The target is an HMA domain-containing protein from the bacterial candidate phyla.

Target sequence: MKIQWTIDKMKCDGCVETIAQALLLVDGLSDVTVDLNSKSVAFTADHQAAVDAARQALQAAGFPARG

Starting antibody Fv, with heavy (HC) and light (LC) chains each numbered sequentially: VH: QVQLQQSGPEVVKPGASVKMSCKASGYDFTDYYMHWVRQKPGQGLDWIGYINPYDGETDYDEKFKGKATLTSDTSTSTAYMELSSLRSEDTAVYYCARGLSPIRPFSYFPYWGQGTLVTVSS VL: DIVMTQSPDSLAVSLGERVTMNCKSSQSLLDSRYNGNKLAWYQQKPGQSPKLLIYWGFIRYSGVPDRFSGSGSGTDFTLTISSVQAEDVAVYYCQQIYSGITFGGGTKLEIK

A model of the two together, with the target as the first chain:
């Protein structure tokens, strides 16, 4: 499953690292991109539970996703 | 936009010292460690050390202790590296690089200066 | 110090081919706190400064084309280019940040 979300609060390089660290804790993600210029994250998820976990991890880190 | 602008090339004789600069713009200079990396002609990358512009904390790879001295000037957002007792094997391009993570000394380098070529020639 | 060993030293491929190159560390780069490997990949085109491609072993940096991917864990890491383009002619370096900073010796990519 290919996912692309907008992260409106992604405004600096420190945000990029925090977002990356949050996604590292989620099993089942691959092909991950964190793009500061477009304020987006993209990834391939093995199953819907990984998508849900990624959204929750980003929210808990203070970077809620839209999409 | 983050930019790291390095000083121009240097040609020096063995035994001399050289001091080069790396002027930062587009971010708060004191929030990130500045790193220096050497690349000898046709060779790979060697980490030299870092400076924390906030408090002047430095650390060096063992092989550069006594060779490199890192300083910074927060009023001009400029980091400096001085290389002493230069020999022909010190001929290289020297890069400054800024880490991705604020606060942390060891990091990945999304931003690099253009490099300063130092040529040590008799 | 953590030693980083890259292979092969060089390779030449045709445009559009899939390329893999390897990086081995002398000890595990896994940071168990984040369940991630403290490993990056850089591209250095002729006459240019290095450019960050991949960090945390597999996360693609901003603006990097999706044909570049990182994989592996622990001590064995791979950079893959799914379809090589002419602009990919470069030397590729891996970097560890687990204990200090060490770069691999590089892999040179050429187009036949």

Nothing here rests on measurement; all structures and outcomes are computed predictions.

The first step is HC Y111F. Judged against the starting design, which is the reference until a variant surpasses it, the mutation confers greatly diminished predicted binding. HC Tyr111, in CDR-H3, rests against target Asp13 and hydrogen bonds to it. Phenylalanine keeps the ring but lacks the hydroxyl, which suggests that a polar group matters beside this carboxylate. The variant cannot be placed reliably on the target, so its contacts are unknown.

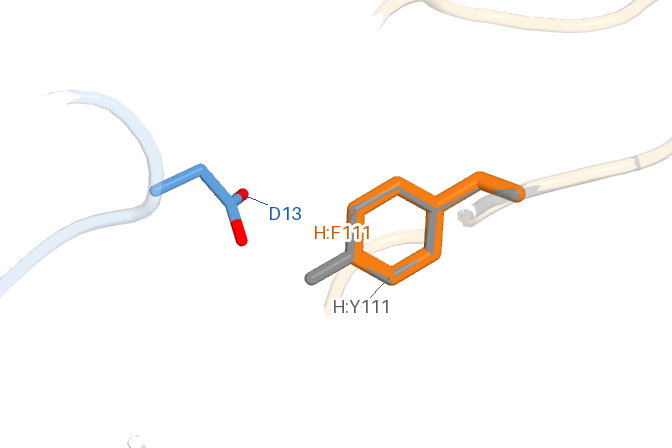
HC Y111F laid onto the earlier design's pose, with the old side chain gray, the new one orange and target Asp13 blue. Dashes in these pictures mark polar contacts in a single prediction; some don't hold up in repeat predictions, and the text doesn't count them.

LC Y34N, in CDR-L1, is a predicted gain for binding. The tyrosine lies against target Gln21, whereas the asparagine hydrogen bonds to Gln21 and also touches target Leu24. An amide can both donate and accept hydrogen bonds, and in this setting the shorter side chain may fit the helix surface more comfortably. The variant becomes the reference.

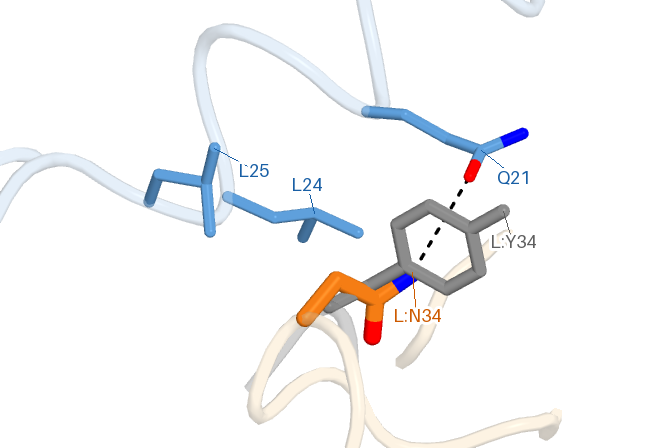
LC Y34N with target Gln21, Leu24 and Leu25.

The LC F58R variant is expected to gain affinity for the target. LC Phe58, in CDR-L2, contacts target Leu24 and Val32. Arginine gives up Val32 but stays against Leu24 and hydrogen bonds to the backbone of target Leu29, while LC Asn34 picks up target Leu25. Arginine plausibly suits the edge of a hydrophobic patch because its aliphatic stem can pack while its tip reaches a polar partner. The mutation is carried forward.

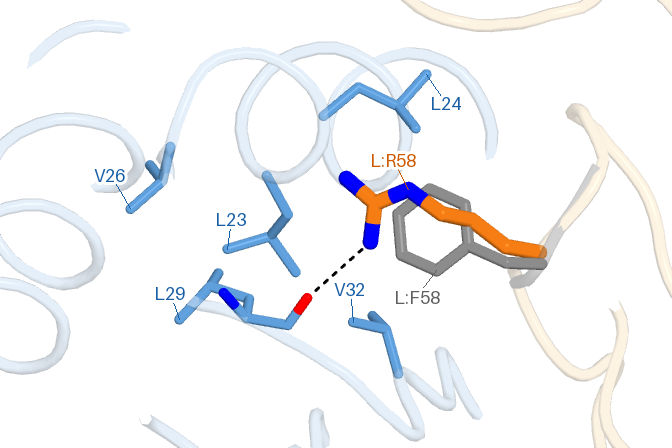
LC F58R with target Leu23, Leu24, Val26, Leu29 and Val32.

Judged against this new reference, LC R60M confers diminished binding in the model. LC Arg60, also in CDR-L2, forms a salt bridge with target Asp31, packs and hydrogen bonds with Thr33, and pairs its backbone with those of Val32 and Val34. Methionine touches Asp31 and Thr33, but of the polar interactions only the backbone bond to Val32 survives. An uncharged side chain probably cannot replace the guanidinium group here, and Arg60 stays.

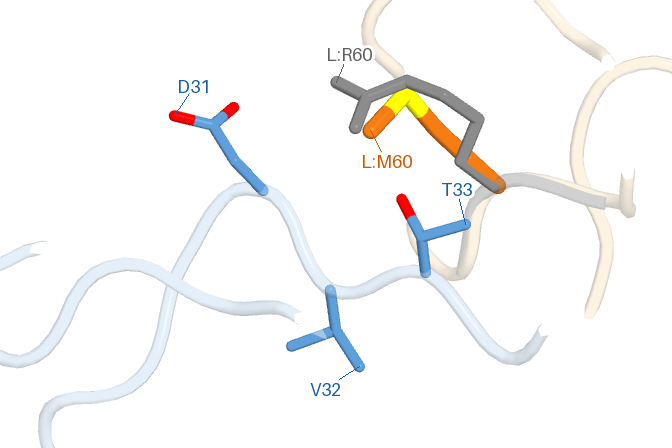
LC R60M with target Asp31, Val32 and Thr33.

HC P102S, in CDR-H3, is predicted to be binding-neutral. The proline sits against target Gly14, while serine makes no persistent contact with the target. Neither that small contact nor the rigidity of the proline ring appears to contribute much. The reference keeps its proline.

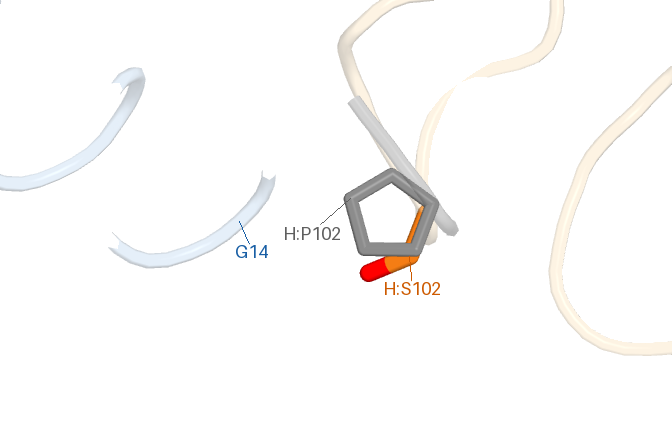
HC P102S with target Gly14.

The LC G36T variant is expected to lose a great deal of affinity. Glycine and threonine alike only graze target Leu24 from this CDR-L1 position, so the changes lie elsewhere. LC Asn34 loses its hydrogen bond to target Gln21 and its contact with Leu25, and HC Leu100 leaves target Val16. A new salt bridge from HC Arg104 to target Glu17 and packing of LC Trp56 on target Ala20 do not compensate. A branched residue may disturb a loop shape that glycine permits. The mutation is dropped.

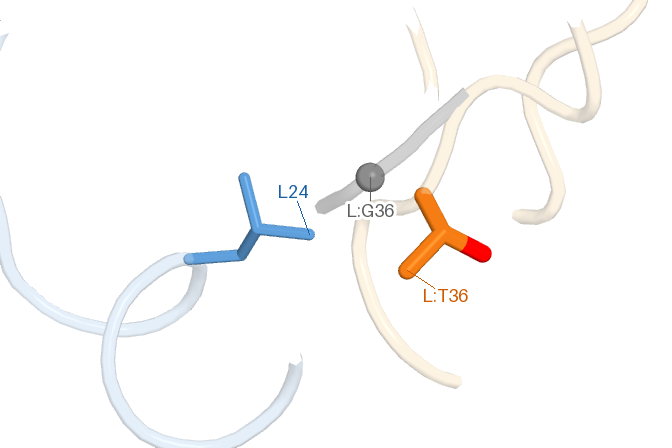
LC G36T with target Leu24.

Compared with the reference, LC Y55F confers improved predicted binding. This framework residue borders CDR-L2 and contacts target Ala20 as tyrosine, but both Val16 and Ala20 as phenylalanine. Nearby, LC Ile59 gains packing on target Val34, LC Tyr61 a hydrogen bond to target Asp13, and LC Ser62 a backbone pairing with target Val34. Removing the hydroxyl probably lets the ring settle on a nonpolar part of the helix and brings the loop closer. This variant takes over as the reference.

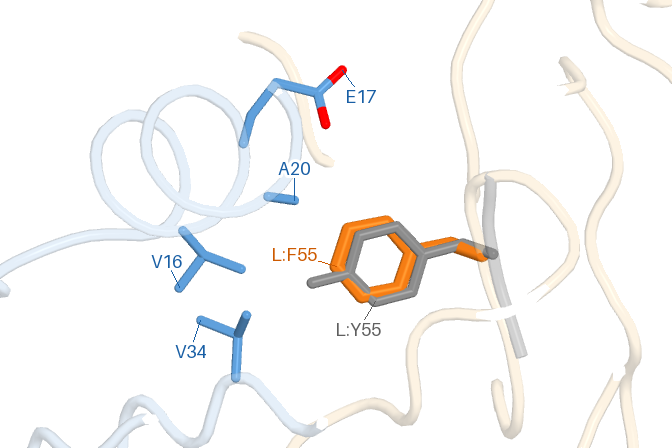
LC Y55F with target Val16, Glu17, Ala20 and Val34.

LC G36Y is a large predicted loss for binding. Where glycine only brushes target Leu24, tyrosine packs against both Gln21 and Leu24, and HC Ser101 and Arg104 gain a hydrogen bond and a salt bridge, respectively, to target Glu17. However, LC Asn34 loses its hold on target Gln21, Leu24 and Leu25. Together with the threonine result, this suggests that a side chain at position 36 crowds or reshapes CDR-L1. Glycine is retained.

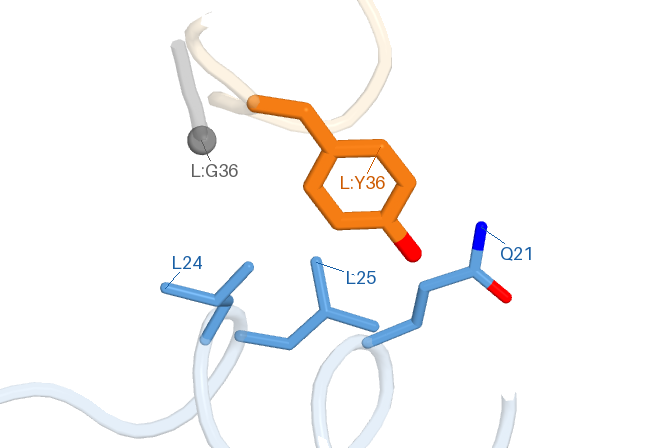
LC G36Y with target Gln21, Leu24 and Leu25.

The LC Y61M variant is computed to lose affinity sharply. LC Tyr61, in CDR-L2, hydrogen bonds to target Asp13, whereas methionine merely skims target Thr33 and Val34. The backbone of LC Gly63 also loses its hydrogen bond to target Asp35. Methionine offers neither a donor for the carboxylate nor a rigid ring, and either lack could loosen this end of the loop. The reference is unchanged.

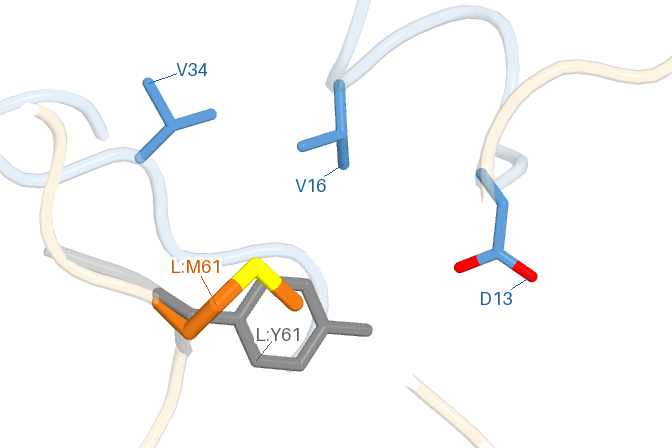
LC Y61M with target Asp13, Val16 and Val34.

Judged against the reference, LC N34F confers essentially no change in predicted binding. Asparagine hydrogen bonds to target Gln21 and touches Leu24 and Leu25, while phenylalanine simply lies against Gln21. The hydrogen bond thus seems dispensable, and the contacts do not explain why phenylalanine matches asparagine when tyrosine earlier fell short. LC Asn34 remains after this step.

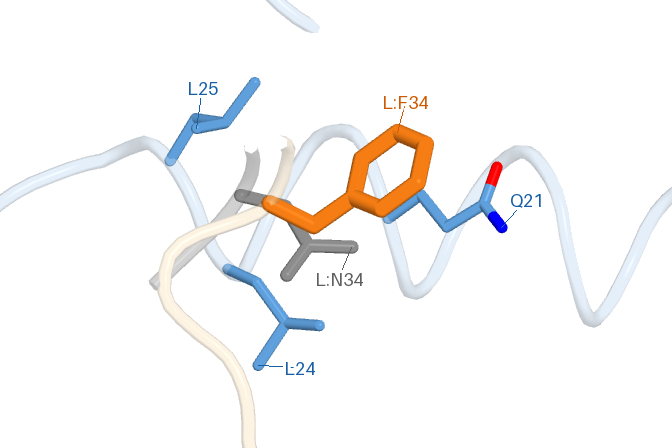
LC N34F with target Gln21, Leu24 and Leu25.

LC S62I is a large loss for modelled binding. At the end of CDR-L2, the serine pairs its backbone with target Val34, packs against Asp35, and hydrogen bonds to Asp35 and Asn37. The isoleucine variant yields no trustworthy bound structure. A reasonable inference is that a bulky side chain without a hydroxyl fits this close, polar site poorly. Serine is kept.

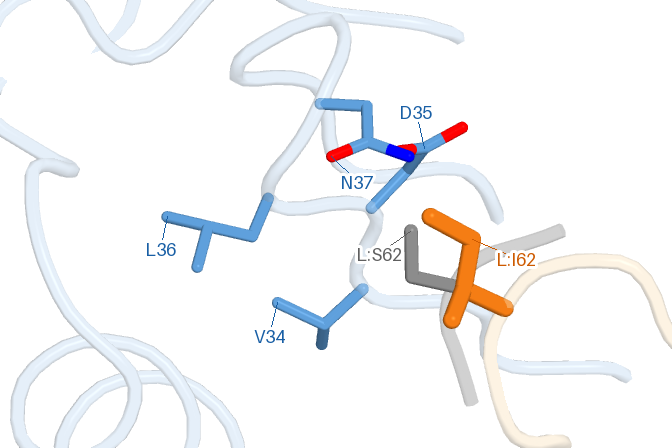
LC S62I with target Val34, Asp35, Leu36 and Asn37.

The variant combining HC R98K and LC N34Y is expected to gain affinity. In CDR-H3, lysine preserves the salt bridge that arginine makes with target Asp13. The restored LC Tyr34 packs against target Gln21, giving up the asparagine's hydrogen bond and leucine contacts. Elsewhere, HC Tyr32 gains a hydrogen bond to the backbone of target Gly14 and LC Tyr61 reaches target Val16, while HC Tyr111 loses its hydrogen bond and packing with Asp13.

The Tyr111 bond is therefore not required in every background. Rearrangement around target Asp13 may account for the gain, but neither mutation is tested alone on this reference, so the credit belongs to the pair. Both are carried forward.

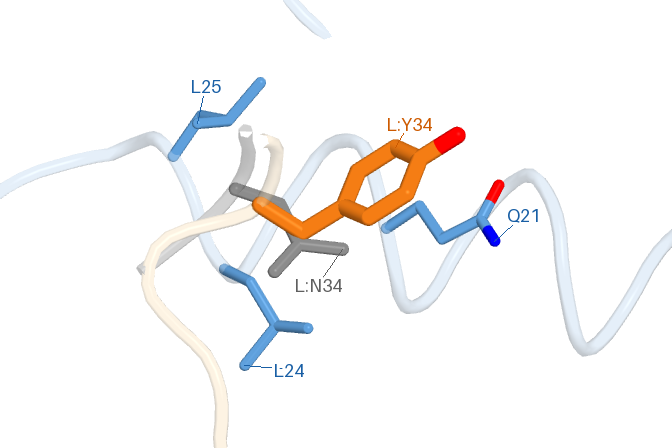
LC N34Y with target Gln21, Leu24 and Leu25.

Set against the updated reference, LC Y34Q confers no appreciable change in predicted binding. Glutamine contacts target Gln21, as tyrosine does. LC Asn35 gains a hydrogen bond to the backbone of target Leu24 while LC Arg58 loses its bond to target Leu29, and these changes may offset each other. The reference keeps tyrosine.

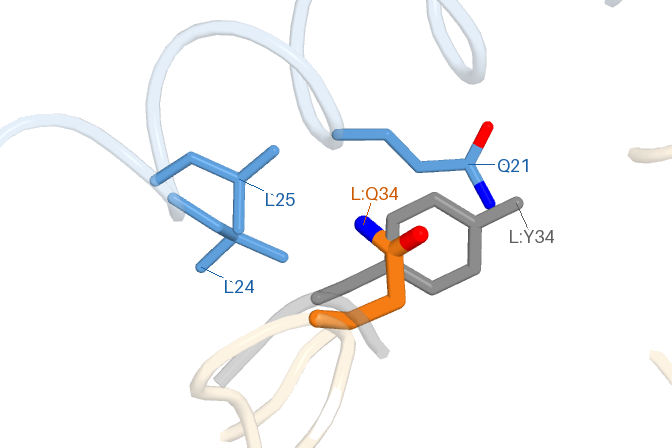
LC Y34Q with target Gln21, Leu24 and Leu25.

LC R60W is a severe predicted loss for binding. Tryptophan spreads over target Asp31, Val32 and Thr33 and keeps the backbone pairing with Val32 and Val34, but lacks arginine's salt bridge to Asp31 and hydrogen bond to Thr33. In addition, LC Arg58 loses its bond to the backbone of target Leu29, and LC Ser62 its bonds to the backbones of target Val34 and Asn37. The bulky indole may compound the missing charge by displacing its neighbours. The mutation is set aside.

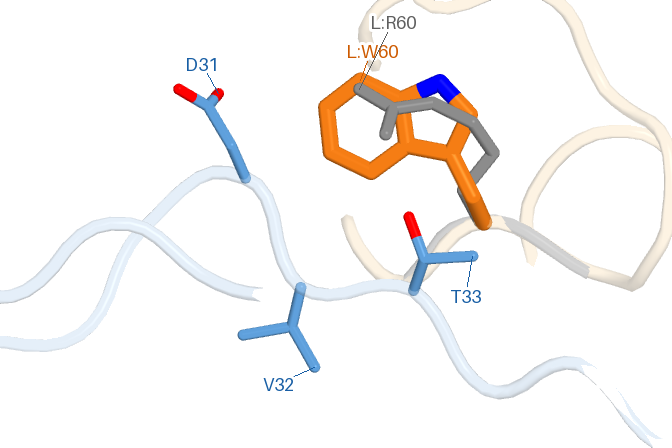
LC R60W with target Asp31, Val32 and Thr33.

The variant combining LC R33F and LC Y34W is expected to keep roughly the affinity of the reference. At position 33 of CDR-L1, arginine and phenylalanine both scarcely reach target Leu25. Tryptophan at position 34 retains the tyrosine's contact with target Gln21 and adds Leu25. Extra aromatic surface seems to achieve little at this margin of the interface, and neither mutation is adopted.

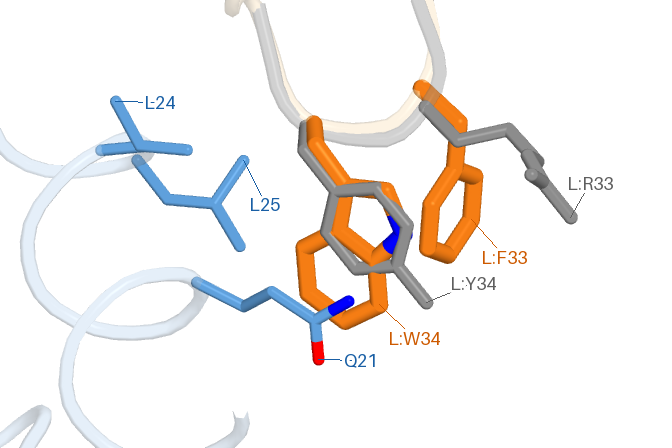
LC R33F and Y34W with target Gln21, Leu24 and Leu25.

Judged against the reference, LC R60I confers diminished predicted binding. Isoleucine packs along target Asp31, Val32 and Thr33 and preserves the backbone pairing, but the salt bridge and the Thr33 hydrogen bond disappear. LC Arg58 also trades its bond to target Leu29 for contact with Leu24. Since methionine, tryptophan and isoleucine all fall short, arginine's polar interactions are the likely advantage. The reference stands.

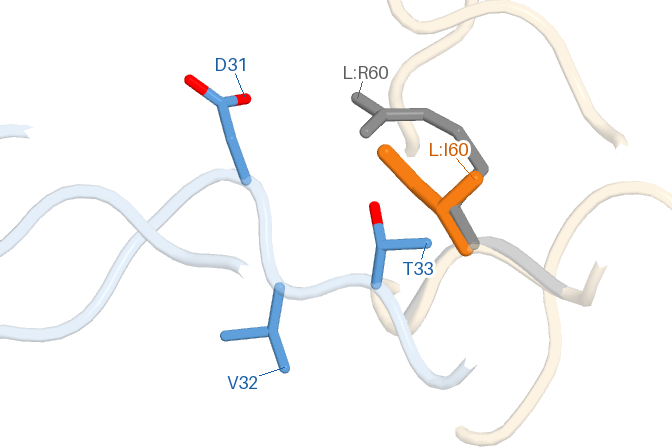
LC R60I with target Asp31, Val32 and Thr33.

The best design overall carries HC R98K, LC Y55F and LC F58R, with LC position 34 back at its original tyrosine. It is predicted to bind far better than the starting design, and its interface is modelled with confidence.

Final sequence: VH: QVQLQQSGPEVVKPGASVKMSCKASGYDFTDYYMHWVRQKPGQGLDWIGYINPYDGETDYDEKFKGKATLTSDTSTSTAYMELSSLRSEDTAVYYCAKGLSPIRPFSYFPYWGQGTLVTVSS VL: DIVMTQSPDSLAVSLGERVTMNCKSSQSLLDSRYNGNKLAWYQQKPGQSPKLLIFWGRIRYSGVPDRFSGSGSGTDFTLTISSVQAEDVAVYYCQQIYSGITFGGGTKLEIK

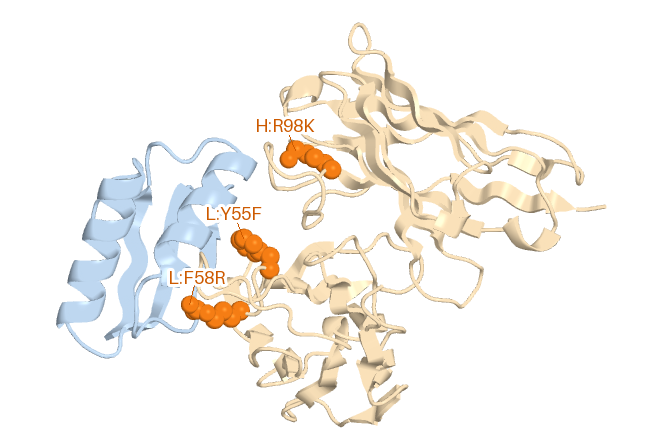
The final complex, with the target pale blue, the binder pale orange and the side chains changed by HC R98K, LC Y55F and LC F58R as orange spheres.

Against this target, the predictions favor a binder that lays CDR-L2 along target residues Asp31 to Asn37, pairing backbone with backbone and adding polar side chains. They favor arginine at LC 60 for target Asp31 and Thr33, and a small serine at LC 62 for target Asp35 and Asn37. The adjacent helix is best met with hydrophobic side chains: LC Phe55 on target Val16 and Ala20, LC Trp56 and Ile59 around target Leu24, and HC Leu100 on target Val16, although the last three binder residues are never varied. Arginine at LC 58 can reach the backbone of target Leu29. Around target Asp13, the favored arrangement has a positive charge at HC 98 and tyrosine at LC 61, and tyrosine is preferred to phenylalanine at HC 111, at least in the starting design.

LC 34 accepts varied side chains, and HC 102 and LC 33 appear tolerant on thinner evidence. The predictions argue against replacing LC Gly36 with a larger residue and against exchanging the polar side chains at LC 60, 61 and 62 for hydrophobic ones, even where the exchange adds packing.